Designing a minibinder for a bacterial iron-sulfur cluster assembly accessory protein

The target is a bacterial iron-sulfur cluster assembly accessory protein, or possibly one domain of it, and the starting binder has 81 residues.

Target: MITVTDHAAKKVKEVLERQGKTEGAIRVQVKGGGCSGMQYTFSLVDGPRPDDQVITDKGVRLCVDPKSAVFLQGAEVDFVEAFINGGFKVRNPNATGSCSCGESFSA

Starting design: SEIVDVGAYVEKDGDRRTVHVLLWERDKNGNLIITLYEWRGRRGDQRLIRRARRVFRRVTDPRLRRLARRLLRRIRREVNH

The two are predicted to dock like this:
Amino acid sequence: MITVTDHAAKKVKEVLERQGKTEGAIRVQVKGGGCSGMQYTFSLVDGPRPDDQVITDKGVRLCVDPKSAVFLQGAEVDFVEAFINGGFKVRNPNATGSCSCGESFSA
Amino acid sequence: SEIVDVGAYVEKDGDRRTVHVLLWERDKNGNLIITLYEWRGRRGDQRLIRRARRVFRRVTDPRLRRLARRLLRRIRREVNH
């Protein structure tokens, strides 16, 4: 299941409050996972969709669509200061491989 | 949607490079959407730089465009060194 760090939980709560969604959730969606890289989308929502997996961790409600939930199993959302003004990061054990396409042809 | 902030950094682990690009976007209703792009490669992999540049081309605000150019120069430096 997906989790958040203390730092990310605090930041999500702050952003939800600023958007007027203090009882809302953060919805995480993932695209990619191959040679094209990973794209994670975090949406501030009022509540889950009918098919979402819902997890509460450290007082934050996370919503994940069924397809993304499989890929995000064991992933951790963090907030890091490496970005200017901070930013979210996902530590995803399911995204451990670099591009490892066959080497029949090189670009 | 409209891009209202950008961020980026590069993780290094030996010859491995992971480029992170973050966009803060606001949709037509004013709702905040945060998109994180992550690409993995090795030192000198120009695909990492091209992909980051393609994302930053979406930025139209002049102030953010200057920031995006600065971030892209940093990405290029960190990917190549």

The binder lays its third strand alongside a target strand, with Ile34, Leu36 and Glu38 making backbone hydrogen bonds to the target's Phe42, Tyr40 and Met38. Its first two strands reach the target's Val80, Ala82 and Gly87 through Lys89, while its second helix rests on the target's Ile84. All structures and effects on binding here are computed judgments of a modelled interface, not measurements.

Each variant makes one swap in the binder and is compared with the baseline, the best design so far.

Variant 1. What does Arg51Ala do in the binder's first helix? Prediction: The modelled interaction is essentially unchanged. Arginine hydrogen-bonds to the backbone of the target's Cys35 and leans on Ser36, whereas alanine makes no lasting contact. Those loop contacts appear dispensable, and the baseline stays.

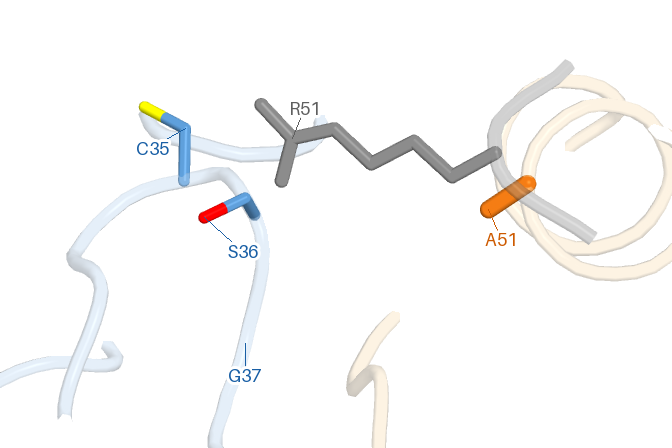
Arg51Ala beside the target's Cys35, Ser36 and Gly37, with the old side chain gray, the new one orange and target residues blue. Each close-up shows one of several predicted models, with close polar atoms joined by dashes; the text follows the consensus of the predictions, so the two can differ.

Variant 2. How does Glu11Tyr fare in the first strand? Prediction: The modelled interaction gets much weaker, and the swap is dropped. Glutamate forms a salt bridge with the target's Lys89. Tyrosine still lies against that lysine, and the binder's His20 now does too, but the bridge is gone. Charge pairing probably matters more here than simple contact.

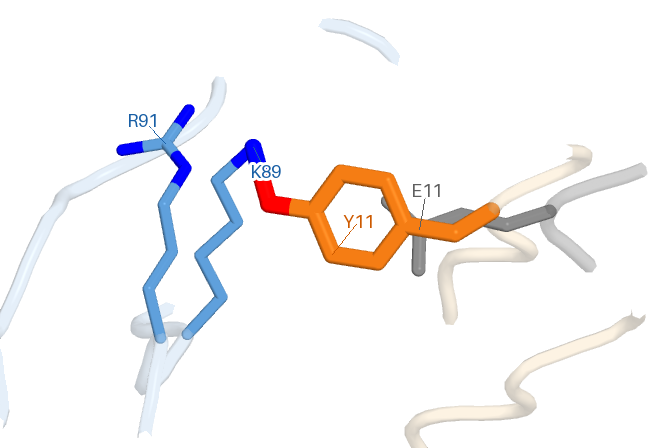
Glu11Tyr with the target's Lys89 and Arg91.

Variant 3. What follows from Ile34Met in the third strand? Prediction: This swap is predicted to diminish binding, so isoleucine stays. Both residues make the backbone bond to the target's Phe42 and nestle against Phe42 and Phe88, although the binder's Arg40 loses a contact with target Ala95. The local contacts leave the drop unexplained; branched isoleucine may hold a strand better than flexible methionine.

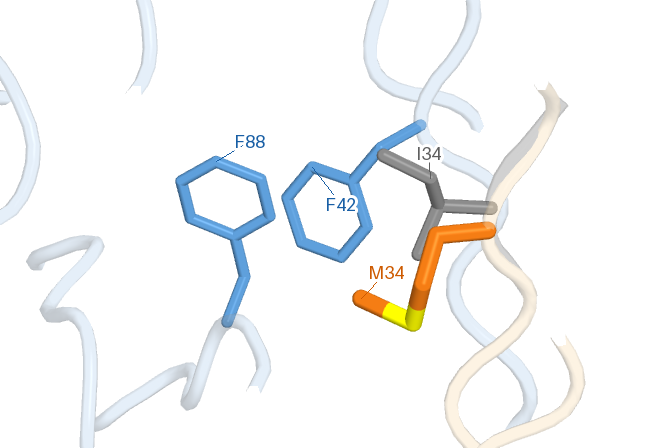
Ile34Met with the target's Phe42 and Phe88.

Variant 4. What about Ile33Gly, one position earlier? Prediction: The modelled interaction gets weaker, and the baseline holds. Isoleucine only grazes the target's Thr41, Phe42 and Ser43, and glycine grazes the last two. Nearby, the binder's Leu36 shifts from target Lys89 to Phe42 and Phe88. With so little direct contact at stake, a likely cause is that glycine loosens the pairing strand.

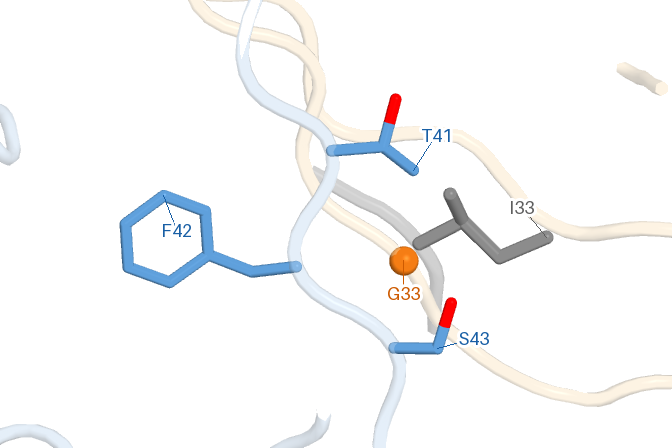
Ile33Gly with the target's Thr41, Phe42 and Ser43.

Variant 5. How does the third strand respond to Glu38Ser? Prediction: Binding is predicted to diminish, so glutamate is kept. The backbone bond to the target's Met38 survives, while the binder's Tyr9 slips off target Ala82. These contacts offer no clear explanation, though losing a negative charge may be unfavorable on a face that includes the target's Lys89.

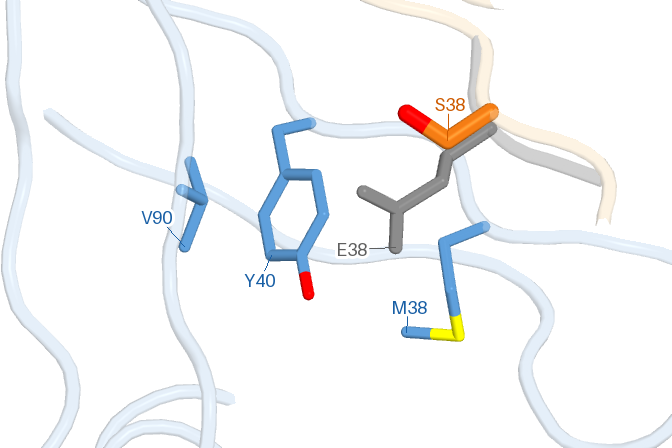
Glu38Ser with the target's Met38, Tyr40 and Val90.

Variant 6. What does Leu32Tyr do near the start of that strand? Prediction: The modelled interaction stays about level, and leucine remains. Leucine sits against the target's Gln19 and Leu44. Tyrosine keeps both contacts, reaches Val15 and adds a backbone bond to Leu44. There seems to be room for a ring, but the extra contacts bring no clear gain.

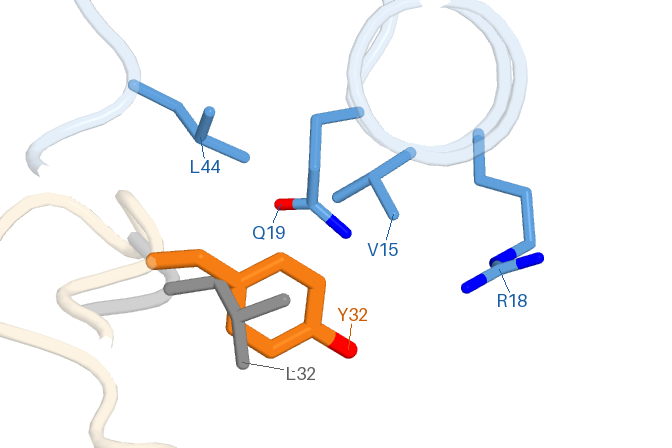
Leu32Tyr with the target's Val15, Arg18, Gln19 and Leu44.

Variant 7. What is the effect of Leu36Gln, midway along the third strand? Prediction: The modelled interaction gets weaker, and the swap is discarded. Leucine rests on the target's Tyr40 and Lys89. Glutamine keeps the backbone bond to Tyr40 but trades those side-chain contacts for Phe88, touching it and hydrogen-bonding to its backbone. The binder's Arg40 also lets go of target Ala95. This long polar side chain may fit the largely nonpolar spot poorly.

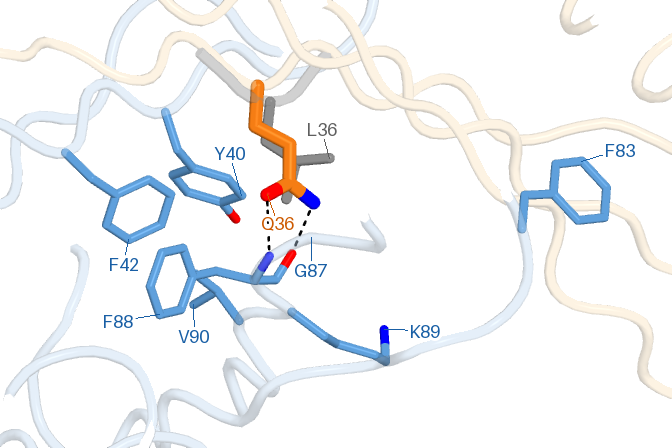
Leu36Gln among target residues including Tyr40, Phe88 and Lys89.

Variant 8. How does Leu71Met play out in the second helix? Prediction: No real change in binding is expected, so the baseline stands. Methionine preserves leucine's contact with the target's Ile84 and extends to Asn85. Elsewhere, the binder's Trp39 and Arg40 lose backbone bonds to target Ser36 and Ala95. Either nonpolar side chain seems adequate against Ile84.

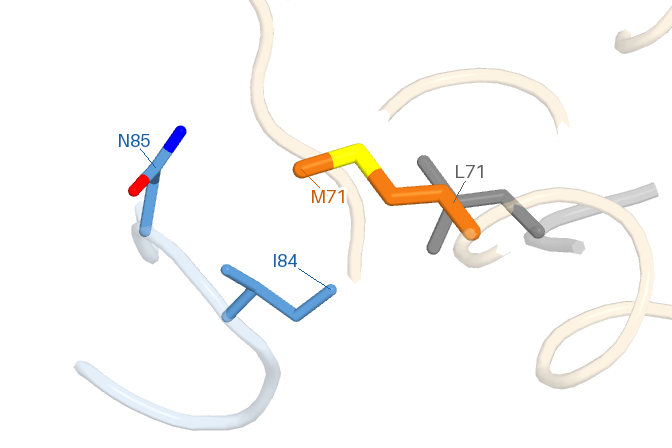
Leu71Met with the target's Ile84 and Asn85.

Variant 9. What happens with His20Asp in the second strand? Prediction: The modelled interaction gets stronger, and this variant becomes the baseline. Histidine hardly meets the target's Lys89, but aspartate lies against it and forms a salt bridge. Further bridges appear, from the binder's Glu38 to target Lys89 and from the binder's Glu11 to target Arg91. The gain plausibly comes from an acidic cluster matching these two positive side chains.

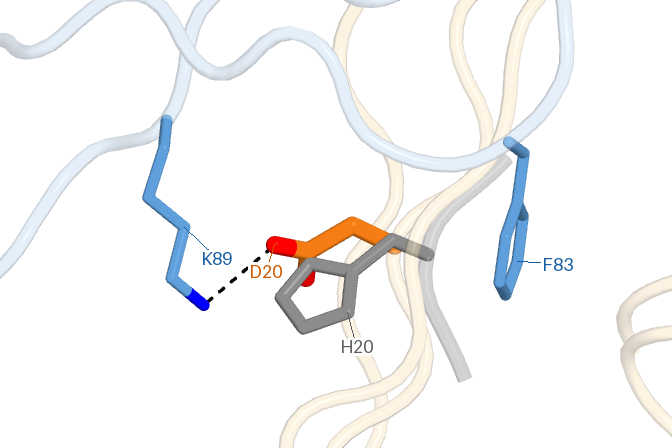
His20Asp with the target's Phe83 and Lys89.

Variant 10. With Asp20 in place, what does Leu71His do? Prediction: The modelled interaction is about as strong as before, and leucine stays. In this baseline it touches the target's Phe83 and Ile84, while histidine touches only Ile84. The binder's Tyr9 and Leu22 pick up Phe83 as its Val10 loses it, so neighbors may be compensating.

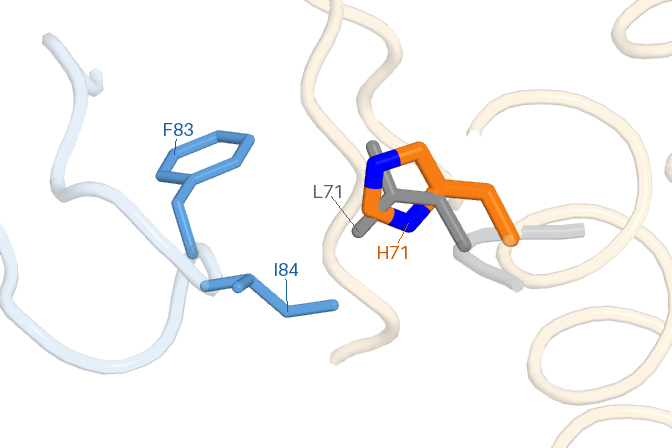
Leu71His with the target's Phe83 and Ile84.

Variant 11. How does Leu36Asn compare with the baseline? Prediction: Predicted binding holds steady, and the swap is not adopted. Asparagine retains the backbone bond to the target's Tyr40 and gives up leucine's packing against Tyr40, Lys89 and Val90. Instead it touches Phe42 and hydrogen-bonds to the backbone of Phe88. Polarity alone therefore cannot explain the glutamine result; the shorter side chain or the different baseline could account for the contrast.

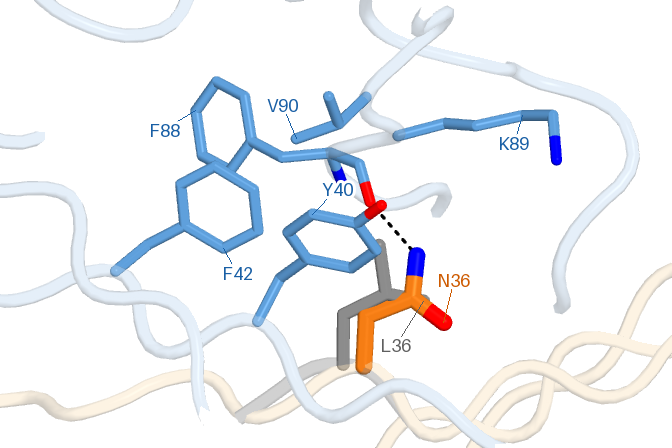
Leu36Asn among target residues including Tyr40, Phe42 and Phe88.

Variant 12. What comes of Thr35Phe, also in the third strand? Prediction: The modelled interaction is neither stronger nor weaker to any clear degree, so threonine is retained. Threonine touches the target's Gln39, whereas phenylalanine lies on Thr41. The ring appears to exchange one surface contact for another of similar worth.

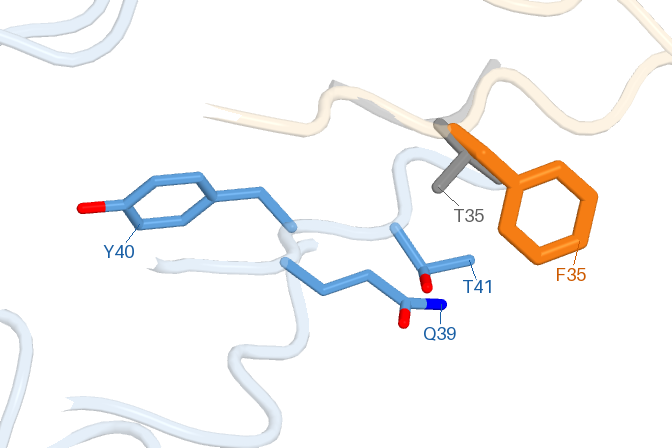
Thr35Phe with the target's Gln39, Tyr40 and Thr41.

Variant 13. What does Leu22Val do in the second strand? Prediction: Binding is expected to stay much the same, and the baseline is kept. Leucine spans the target's Gly87 and Phe88, but the shorter valine reaches only Gly87. Leucine's contact with Phe88 seems to contribute little.

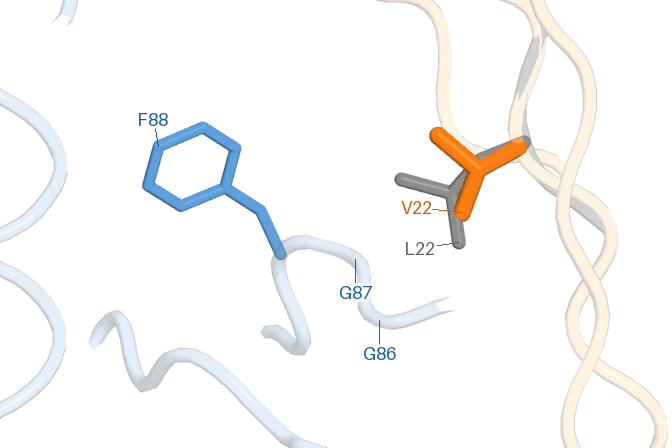
Leu22Val with the target's Gly86, Gly87 and Phe88.

Variant 14. And Leu22Asp at the same position? Prediction: The modelled interaction shows no clear shift, so leucine remains. Aspartate merely brushes the target's Gly86, Gly87 and Phe88, and the binder's Arg51 loses its bond to the backbone of target Cys35. Tolerance of a charged replacement also suggests that leucine is doing little here.

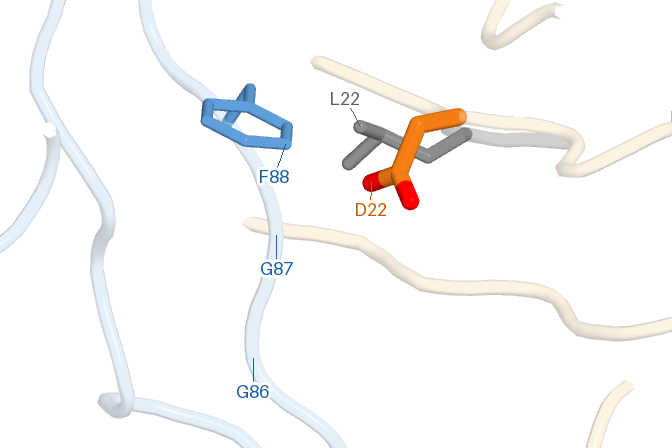
Leu22Asp with the target's Gly86, Gly87 and Phe88.

Variant 15. What is the result of Gly7Ser in the first strand? Prediction: The swap is predicted to boost binding and joins Asp20 in the baseline. Glycine scarcely contacts the target's Gly86, while serine hydrogen-bonds to its backbone. The binder's Tyr9 also gains a bond to the backbone of target Phe88 and a contact with Lys89. Serine may both anchor the target loop and steady its own strand, being less flexible than glycine.

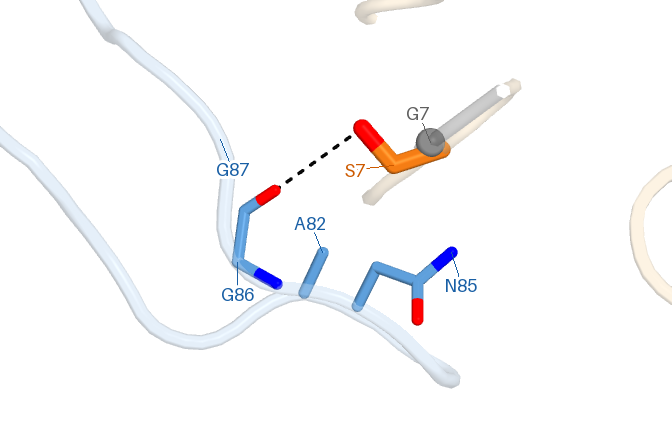
Gly7Ser with the target's Ala82, Asn85, Gly86 and Gly87.

Variant 16. On that baseline, how does Leu22Trp fare? Prediction: The modelled interaction gets stronger, and tryptophan is carried forward. It keeps leucine's contacts with the target's Gly87 and Phe88, spreads onto Val80 and Ala82, and hydrogen-bonds to the Phe88 backbone. The binder's Tyr9 leaves target Val80, Phe88 and Lys89 and gains Phe83. The broad ring, with its hydrogen-bond donor, probably fills a patch that leucine, valine and aspartate all leave underused.

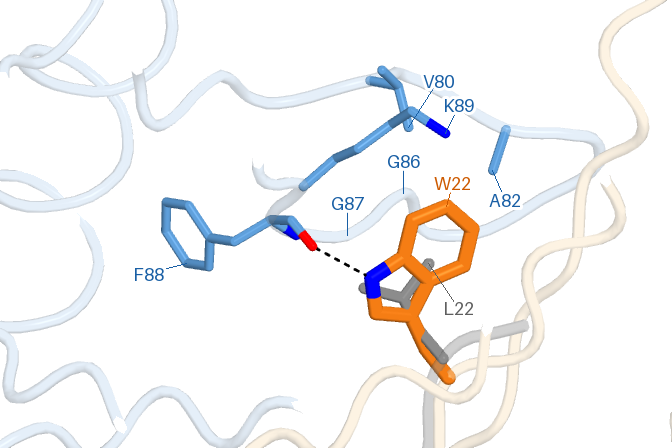
Leu22Trp among target residues including Val80, Ala82, Gly87 and Phe88.

Variant 17. What does Arg51His do in the first helix? Prediction: The modelled interaction stays roughly as it is, and arginine is kept. Arginine now just leans on the target's Ser36, and histidine only skims Ser36 and Glu103. As with alanine, giving up this contact seems to cost little.

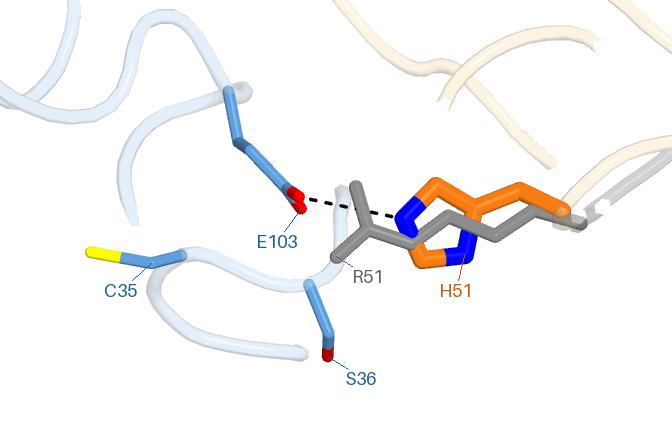
Arg51His with the target's Cys35, Ser36 and Glu103.

The best design overall is variant 16, which carries Gly7Ser/His20Asp/Leu22Trp. Its interface is confidently modelled, and its predicted interaction is much stronger than that of the start.

Final design: SEIVDVSAYVEKDGDRRTVDVWLWERDKNGNLIITLYEWRGRRGDQRLIRRARRVFRRVTDPRLRRLARRLLRRIRREVNH

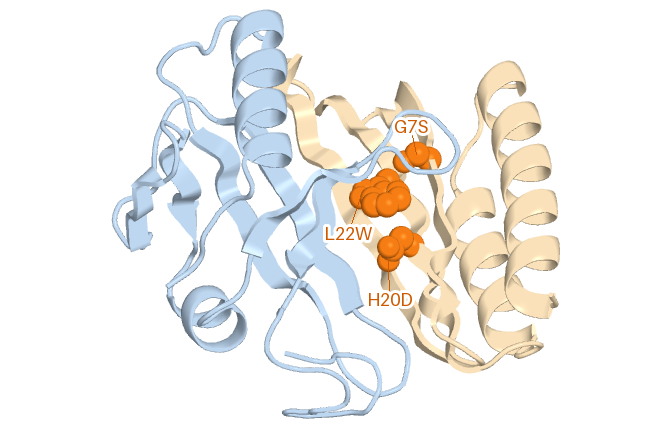
The whole final complex, with the target pale blue, the binder pale orange and the side chains that differ from the start as orange spheres.

For this target, the predictions favor a firm binder strand paired with target residues 38 to 44. That means keeping isoleucine at binder positions 33 and 34, with leucine a sound choice at 36 and asparagine tolerated there. Around the target's Lys89 and Arg91, they favor acidic side chains: Glu11, Asp20 and Glu38. They also favor the binder's Trp22 covering the target's Val80, Ala82, Gly87 and Phe88, and the small polar Ser7 bonding to the backbone of target Gly86. Binder positions 32, 35, 51 and 71 accept the alternatives tried without clear benefit. The predictions argue most strongly against trading the charge at binder position 11 for tyrosine, and also against glycine at 33, methionine at 34, glutamine at 36 and serine at 38.